Side-chain replacements in a minibinder against a Legionella protein

The target is a glucosamine-6-phosphate deaminase-like protein from Legionella.

Target sequence: MIPIIPEEKWLNFLKDHPLWIPPNSKTIILAPHPDDETLGAGGLIVDLRKKNIDVIIIAVTDGENAYKDMTGLRQIRQKEQEKALQKLGIAKSNIIRLQLEDSAVHLAENQLEHSLLPFINSHTNLIAPWIGDFHSDHEAAGRVAVKIANYLKINLIFYFFWTWHRSTISAISHLPLSIYPLCANTLNLKKMAIACYSSQQRYPANNSILTKKLLKPAERQFEVFLNYKNLY

Starting binder sequence: MKYLSDKELDELVKEYKKEFKKFIKKKGVKNPSEEEFYRVLVEFVRKEGFTHLQPQEQDKLYKKFEKLKKKLFK

Predicted structure:
């Protein structure tokens, strides 16, 4: 897969955006598929866990439909995510598997909302994919997160993945994006966690989703976030 | 989520070509830019619901859009 904007152009666009300071309270991160939370927010996860902040990963789907006719992918991706998240400081007990159908989250948005509410209180920070992240499951998870944030009046922060590959700069230049810098150690741990997702990078050969070009944004010395409150 | 045949992908590229030509005509631009091609493409992708395709199917579609772009800008 070839991104329509080269990474150097993204870096030039992003370099002057303001810094974001993450809140020091319980954080819930929605992962539509195993790897999304690592690619978009793996460095943030490391840093929050170093501060002993509670972080819960909501595995919305198991990404079981990523490849046509691949038996056992669900279990493979569950194990990859568990290993990756352990490297980021997330215990298996803090990974909540909803097992909604991969590629059909838009048909289960009420179920997703209902499943999330028990984990959320007034001090919870909710992190979700951007509502325009060029994948229906990401967009559905983002919409549910908006609904919850509006109803419960909690902090909502967006992360990105497909945007770096499918969008133009002009299509998102109006968004008040912010930068979270990663120290070298945090970035190294993030890269080690990314390497756990073998099924998405090296298997099946020549048809894996996460090519070297698609991974470049996840290997930046920073992560990009959008605070929902800055949109209204 | 559906997988599309190569023929179905080709039909979508033909539909986009019509949309891009309509944009050029409406804007009155003699020499459209590659950025305008991608800007119109982003809107077309969202309108047509391509975000429901598996990423590999989207990749096949984007490769065909790249071929179209090369023909239109050469």
């Amino acid at each position: 897969m070839i991104p329509i904007i080269p990474e150097e152009k993204w870096l030039n666009f992003l370099k002057d955006h303001p810094l974001w300071i993450p809140p020091n309270s319980k954080t819930i991160i929605l992962a539509p598929h195993p790897d999304d939370e690592t690619l978009g927010a793996g460095g943030l996860i490391v840093d929050l866990r170093k501060k002993n902040i509670d972080v819960i990963i909501i595995a919305v789907t198991d990404g079981e439909n990523a490849y046509k006719d691949m038996t056992g992918l669900r279990q493979i991706r569950q194990k990859e995510q568990e290993k990756a998240l352990q490297k980021l400081g997330i215990a298996k007990s803090n990974i909540i598997r909803l097992q909604l159908e991969d590629s059909a989250v838009h048909l289960a948005e009420n179920q997703l909302e209902h499943s999330l509410l028990p984990f959320i209180n007034s001090h919870t920070n909710l992190i979700a994919p951007w509502i325009g992240d060029f994948h229906s499951d990401h967009e559905a998870a983002g919409r549910v997160a908006v609904k919850i944030a509006n109803y419960l009046k909690i902090n909502l922060i967006f992360y990105f993945f497909w945007t770096w590959h499918r969008s133009t700069i002009s299509a998102i230049s109006h968004l008040p994006l912010s930068i979270y810098p990663l120290c070298a150690n945090t970035l190294n741990l993030k890269k080690m966690a990314i390497a756990c997702y073998s099924s998405q990078q090296r298997y099946p050969a020549n048809n894996s989703i996460l090519t070297k070009k698609l991974l470049k944004p996840a290997e930046r010395q920073f992560e990009v976030f959008l605070n929902y409150k800055n949109l209204y | 989520m559906k997988y599309l045949s190569d023929k179905e992908l080709d039909e979508l590229v033909k539909e986009y070509k019509k949309e891009f030509k309509k944009f050029i005509k409406k804007k009155g631009v003699k020499n459209p830019s590659e950025e305008e091609f991608y800007r119109v493409l982003v809107e077309f992708v969202r309108k047509e619901g391509f975000t429901h395709l598996q990423p590999q199917e989207q990749d096949k579609l984007y490769k065909k859009f790249e071929k179209l772009k090369k023909k239109l800008f050469k």

All structures and effects on binding described here are computed, not measured.

The first design puts arginine in place of the binder's Tyr3 and threonine in place of Arg39, and is predicted to be tolerated, without clear benefit. Loop residue 3 rests against target Lys68 either way, and residue 39, in helix 2, still only grazes target Thr168 and Ser170. The starting design remains the incumbent, the best so far.

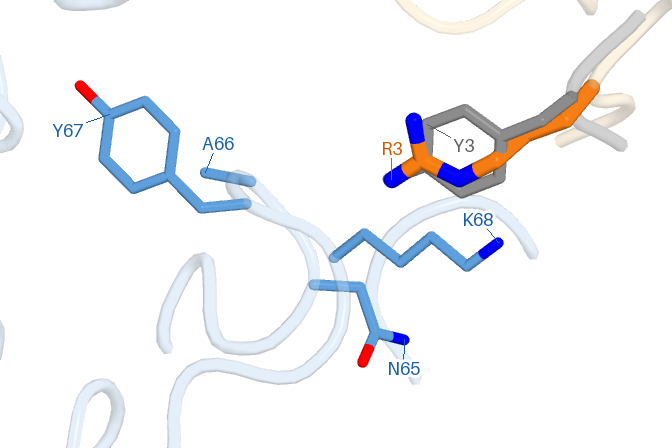
Arginine (orange) in place of Tyr3 (gray), with target Asn65 to Lys68 in blue. Throughout, dashed lines are the polar contacts of just the one model drawn; some don't hold up in repeat predictions, and the text doesn't count them.

Tyrosine in place of Glu35 and phenylalanine in place of Tyr38, both in helix 2, bring a predicted loss. Originally Glu35 skims target Ser170 and Tyr38 lies against target Ile4. The variant cannot be positioned reliably, so its contacts offer no explanation.

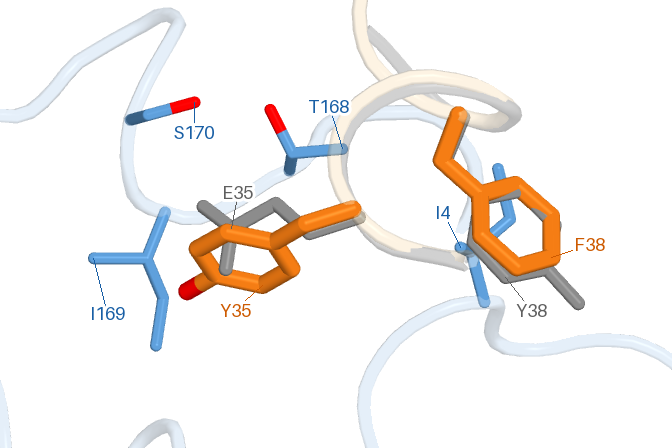
Tyrosine in place of Glu35 and phenylalanine in place of Tyr38, with target Ile4, Thr168 and Ser170.

With arginine in place of Tyr3 and tyrosine in place of Gln54, the design is inferior by the score. Arg3 still meets target Lys68. Loop residue Gln54 hydrogen-bonds to target Ser103 and the Asn65 backbone, whereas tyrosine merely leans on them. Losing those bonds may outweigh contacts gained elsewhere.

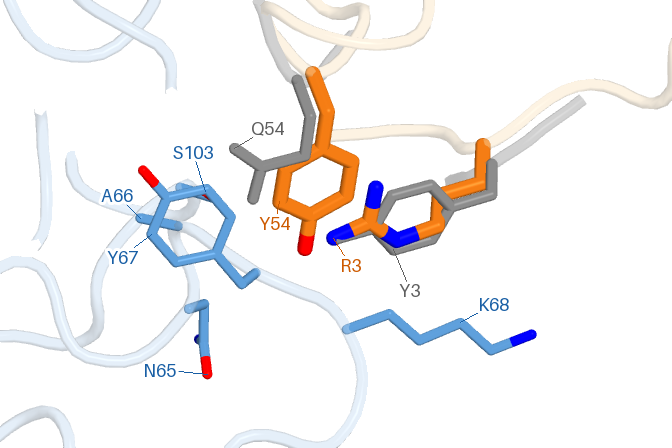
Arginine in place of Tyr3 and tyrosine in place of Gln54, with target Asn65, Lys68 and Ser103.

Methionine in place of both Tyr3 and Gln54, with glutamate in place of Pro55, is predicted to be damaging. Glu55, in helix 3, keeps proline's contact with target Trp162, reaches Ile209 and forms a salt bridge with Arg166. The methionines, however, scarcely reach the old partners, and the hydrogen bonds of binder residues 54 and 56 disappear, perhaps costing more than the salt bridge returns.

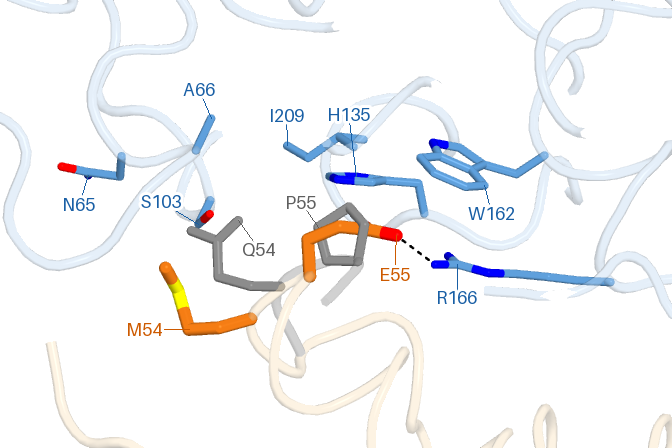
Methionine in place of Gln54 and glutamate in place of Pro55, with target Ser103, Trp162 and Arg166.

Leucine in place of Tyr38 and asparagine in place of Gln56 yield a predicted gain and become part of the incumbent. Leu38 only brushes target Ile4, where tyrosine sat closely. In helix 3, the shorter amide at 56 stays against target Ile209 but moves its hydrogen bond from the target backbone at Ala66 to that at Asn207. Elsewhere, binder Tyr3 gains a bond to the target's Asn65 backbone, while binder Thr51 loses one to target Glu139. Neither replacement can be credited separately.

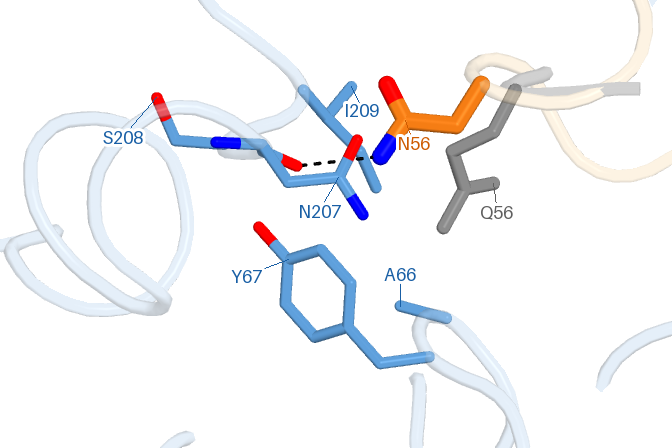
Asparagine in place of Gln56, with target Ala66, Asn207 and Ile209.

Asparagine in place of Gln58, in helix 3, is inferior to the new incumbent by the score. The side chain still touches target Arg166 but no longer hydrogen-bonds to it, and binder Asp59 loses its salt bridge to the same arginine. One methylene shorter, the amide probably falls short of its partner.

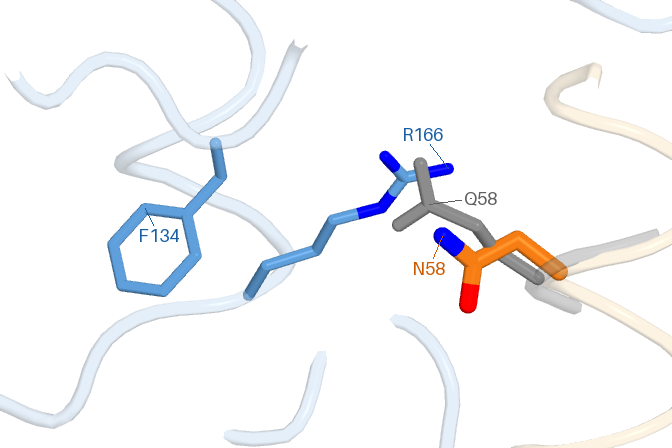
Asparagine in place of Gln58, with target Phe134 and Arg166.

A design with lysine in place of Tyr3, aspartate in place of Thr51 and glutamine in place of Leu68 shows a large predicted loss. In the incumbent, Tyr3 engages target Asn65 and Lys68, Leu68 has no lasting target contact, and loop residue Thr51 sits against target Phe134 and His135, bonding backbone to backbone with Ser136. Aspartate might repel the nearby target Glu139, but with three replacements and no dependable model of the complex, this is conjecture.

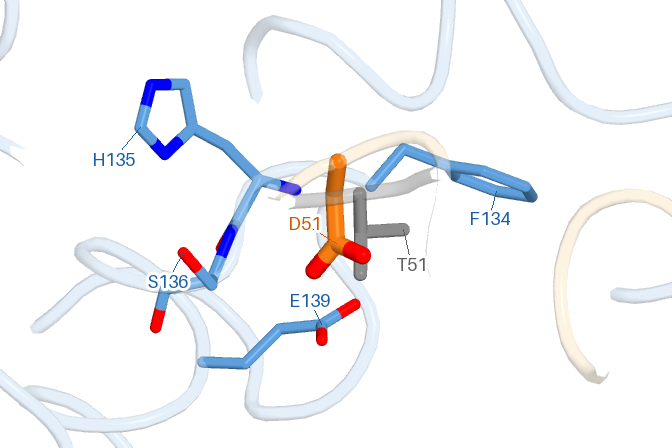
Aspartate in place of Thr51, overlaid on the incumbent's pose, with target Phe134, His135, Ser136 and Glu139.

Glutamate in place of Asn56 is predicted to be damaging. Asparagine bonds to the target's Asn207 backbone and touches Ile209; glutamate holds neither. A carboxylate cannot donate a hydrogen bond to a backbone carbonyl and may prefer solvent to the nonpolar isoleucine.

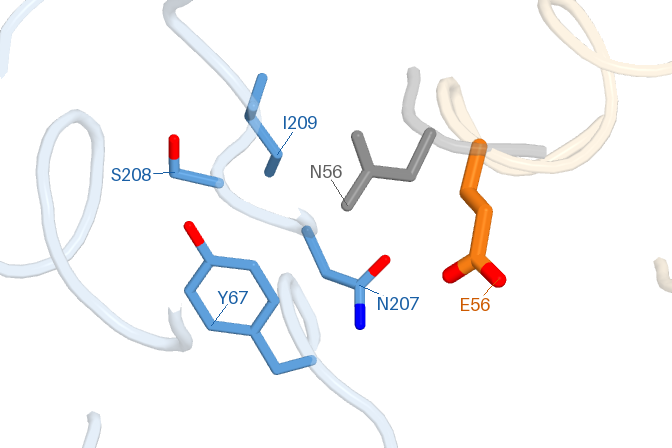
Glutamate in place of Asn56, with target Asn207 and Ile209.

Serine in place of Thr51 is superior by the score and is carried forward. It preserves the contacts with target Phe134, His135 and Ser136 and adds a hydrogen bond to Glu139. Binder Val45 and Gln58 gain contacts with target Phe134, although other interactions lapse, including binder Arg46's salt bridge to target Glu139. Removing threonine's methyl group may let the loop settle more comfortably while keeping its hydroxyl.

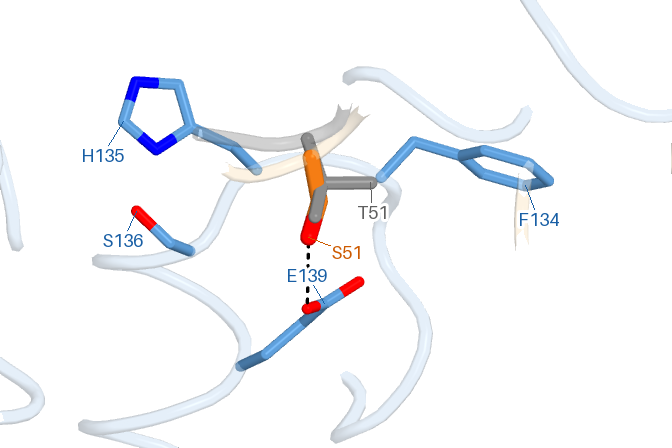
Serine in place of Thr51, with target Phe134, His135, Ser136 and Glu139.

Combining asparagine in place of Ser51, serine in place of Asn56 and tyrosine in place of Glu66 produces a predicted loss. Asn51 retains serine's interactions, and Tyr66 in helix 3 extends a contact with target Met1 to Ile2 and Ile4, adding bonds to the target backbone. Residue 56, by now only loosely engaged, lets go, and binder Val45 leaves target Phe134. The contacts single out no cause.

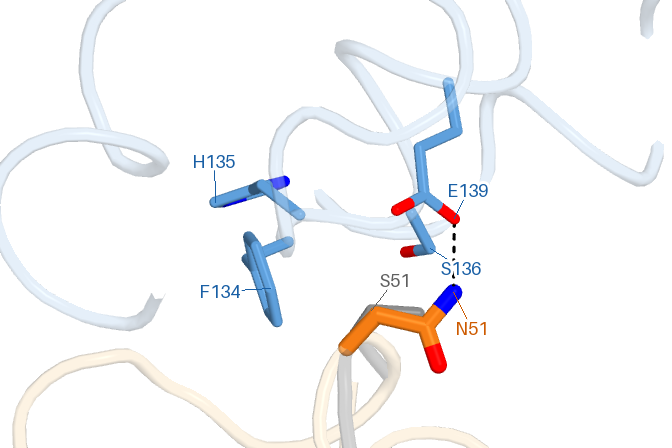
Asparagine in place of Ser51, with target Phe134, Ser136 and Glu139.

Threonine in place of Ser51, together with proline in place of Asn56, is inferior by the score. Yet Thr51 keeps the bond to target Glu139, and Pro56 lies closer against target Ile209. That bond alone therefore seems insufficient to explain serine's advantage. The restored methyl or proline's backbone constraint may carry a cost that contacts do not reveal.

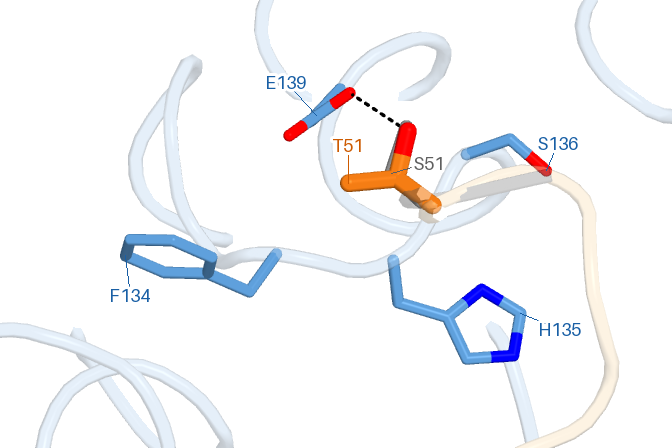
Threonine in place of Ser51, with target Phe134, Ser136 and Glu139.

Methionine in place of Gln58 causes a large predicted loss. The incumbent's glutamine hydrogen-bonds to target Arg166 and the Phe134 backbone. Methionine keeps only the packing against Arg166, and binder Asp59 again loses its salt bridge. Similar length without the polar amide appears inadequate here.

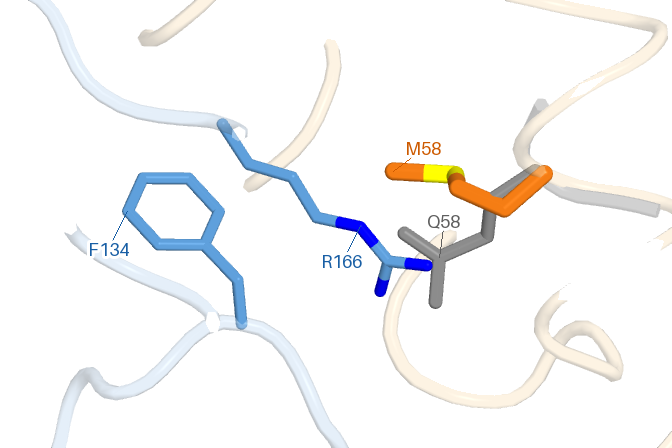
Methionine in place of Gln58, with target Phe134 and Arg166.

Proline in place of Gln58 is predicted to be severely damaging. No trustworthy arrangement of the complex emerges. Proline lacks the amide that links target Phe134 and Arg166, and it may also distort helix 3.

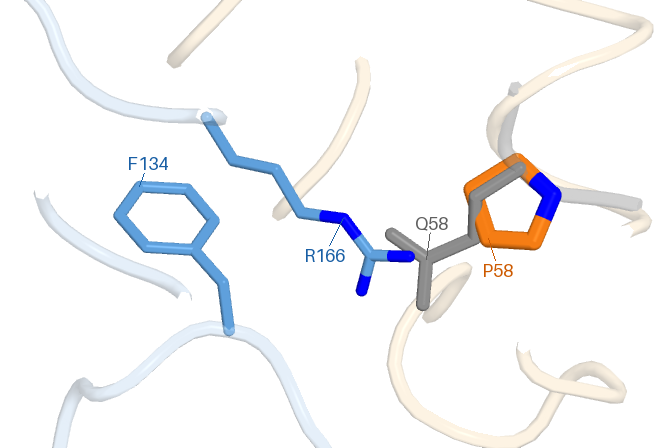
Proline in place of Gln58, with target Phe134 and Arg166.

With alanine in place of Arg46 and phenylalanine in place of Gln54, the design is far inferior by the score. Arg46, in helix 2, covers target Gly132 and Phe134 and bonds to the Gly132 backbone, while Gln54 bonds to target Ser103. Neither new side chain can supply those bonds, but the variant's placement is uncertain and the loss cannot be apportioned.

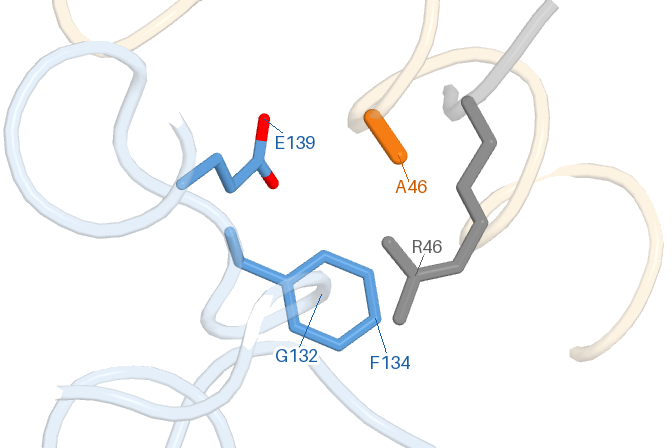
Alanine in place of Arg46, with target Gly132, Phe134 and Glu139.

Glutamine in place of the binder's Met1, leucine in place of Phe50 and valine in place of Pro55 are together predicted to be advantageous, and are kept. Loop positions 1 and 50 make no persistent target contact before or after. Pro55 touches target His135 and Trp162 and bonds through its backbone to Arg166; valine instead nestles among target Met1, Trp162 and Ile209. Binder Leu38 and Asp59 close on target Ile4 and Met1 respectively, while Gln58 loses its bonds. Better nonpolar packing may compensate, though valine's contribution is not isolated.

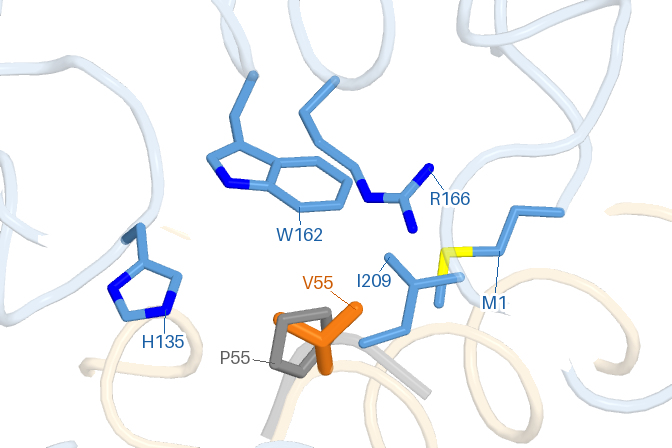
Valine in place of Pro55, with target Met1, Trp162 and Ile209.

This design is the best overall, far superior to the start by the score, and its interface is modelled with confidence. It carries Gln1, Leu38, Leu50, Ser51, Val55 and Asn56.

Final binder sequence: QKYLSDKELDELVKEYKKEFKKFIKKKGVKNPSEEEFLRVLVEFVRKEGLSHLQVNEQDKLYKKFEKLKKKLFK

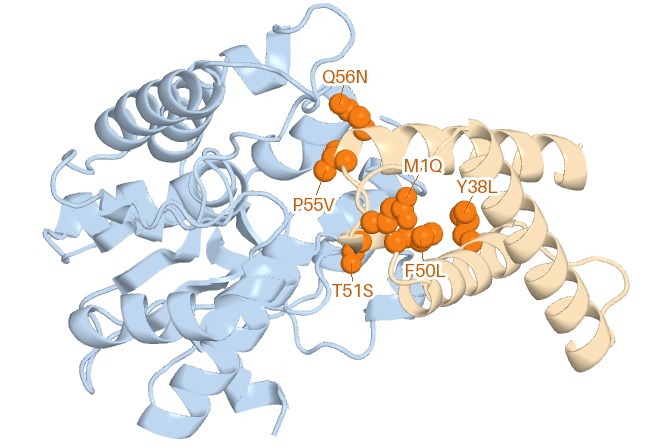
The final complex, with the target pale blue, the binder pale orange and side chains that differ from the start as orange spheres.

The predictions favor a binder that surrounds target Phe134 with Val42, Val45 and the long side chain of Arg46, which also bonds to the target's Gly132 backbone. In the following loop, they prefer a small hydroxyl residue, serine, at 51 beside target Ser136 and Glu139, with binder His52 against target His106. Aliphatic residues at 38 and 55 appear to suit target Ile4 and the patch around Trp162, although each arrives alongside other replacements.

Amides are favored at binder positions 54, 56 and 58: glutamine, asparagine and glutamine respectively, even though the latter two are not among the final model's firm contacts. Single replacements argue against glutamate at 56 and against asparagine, methionine or proline at 58. Combined replacements caution, less firmly, against aspartate at 51, alanine at 46, and aromatic residues or methionine at 54. Extra contacts alone do not ensure a predicted gain.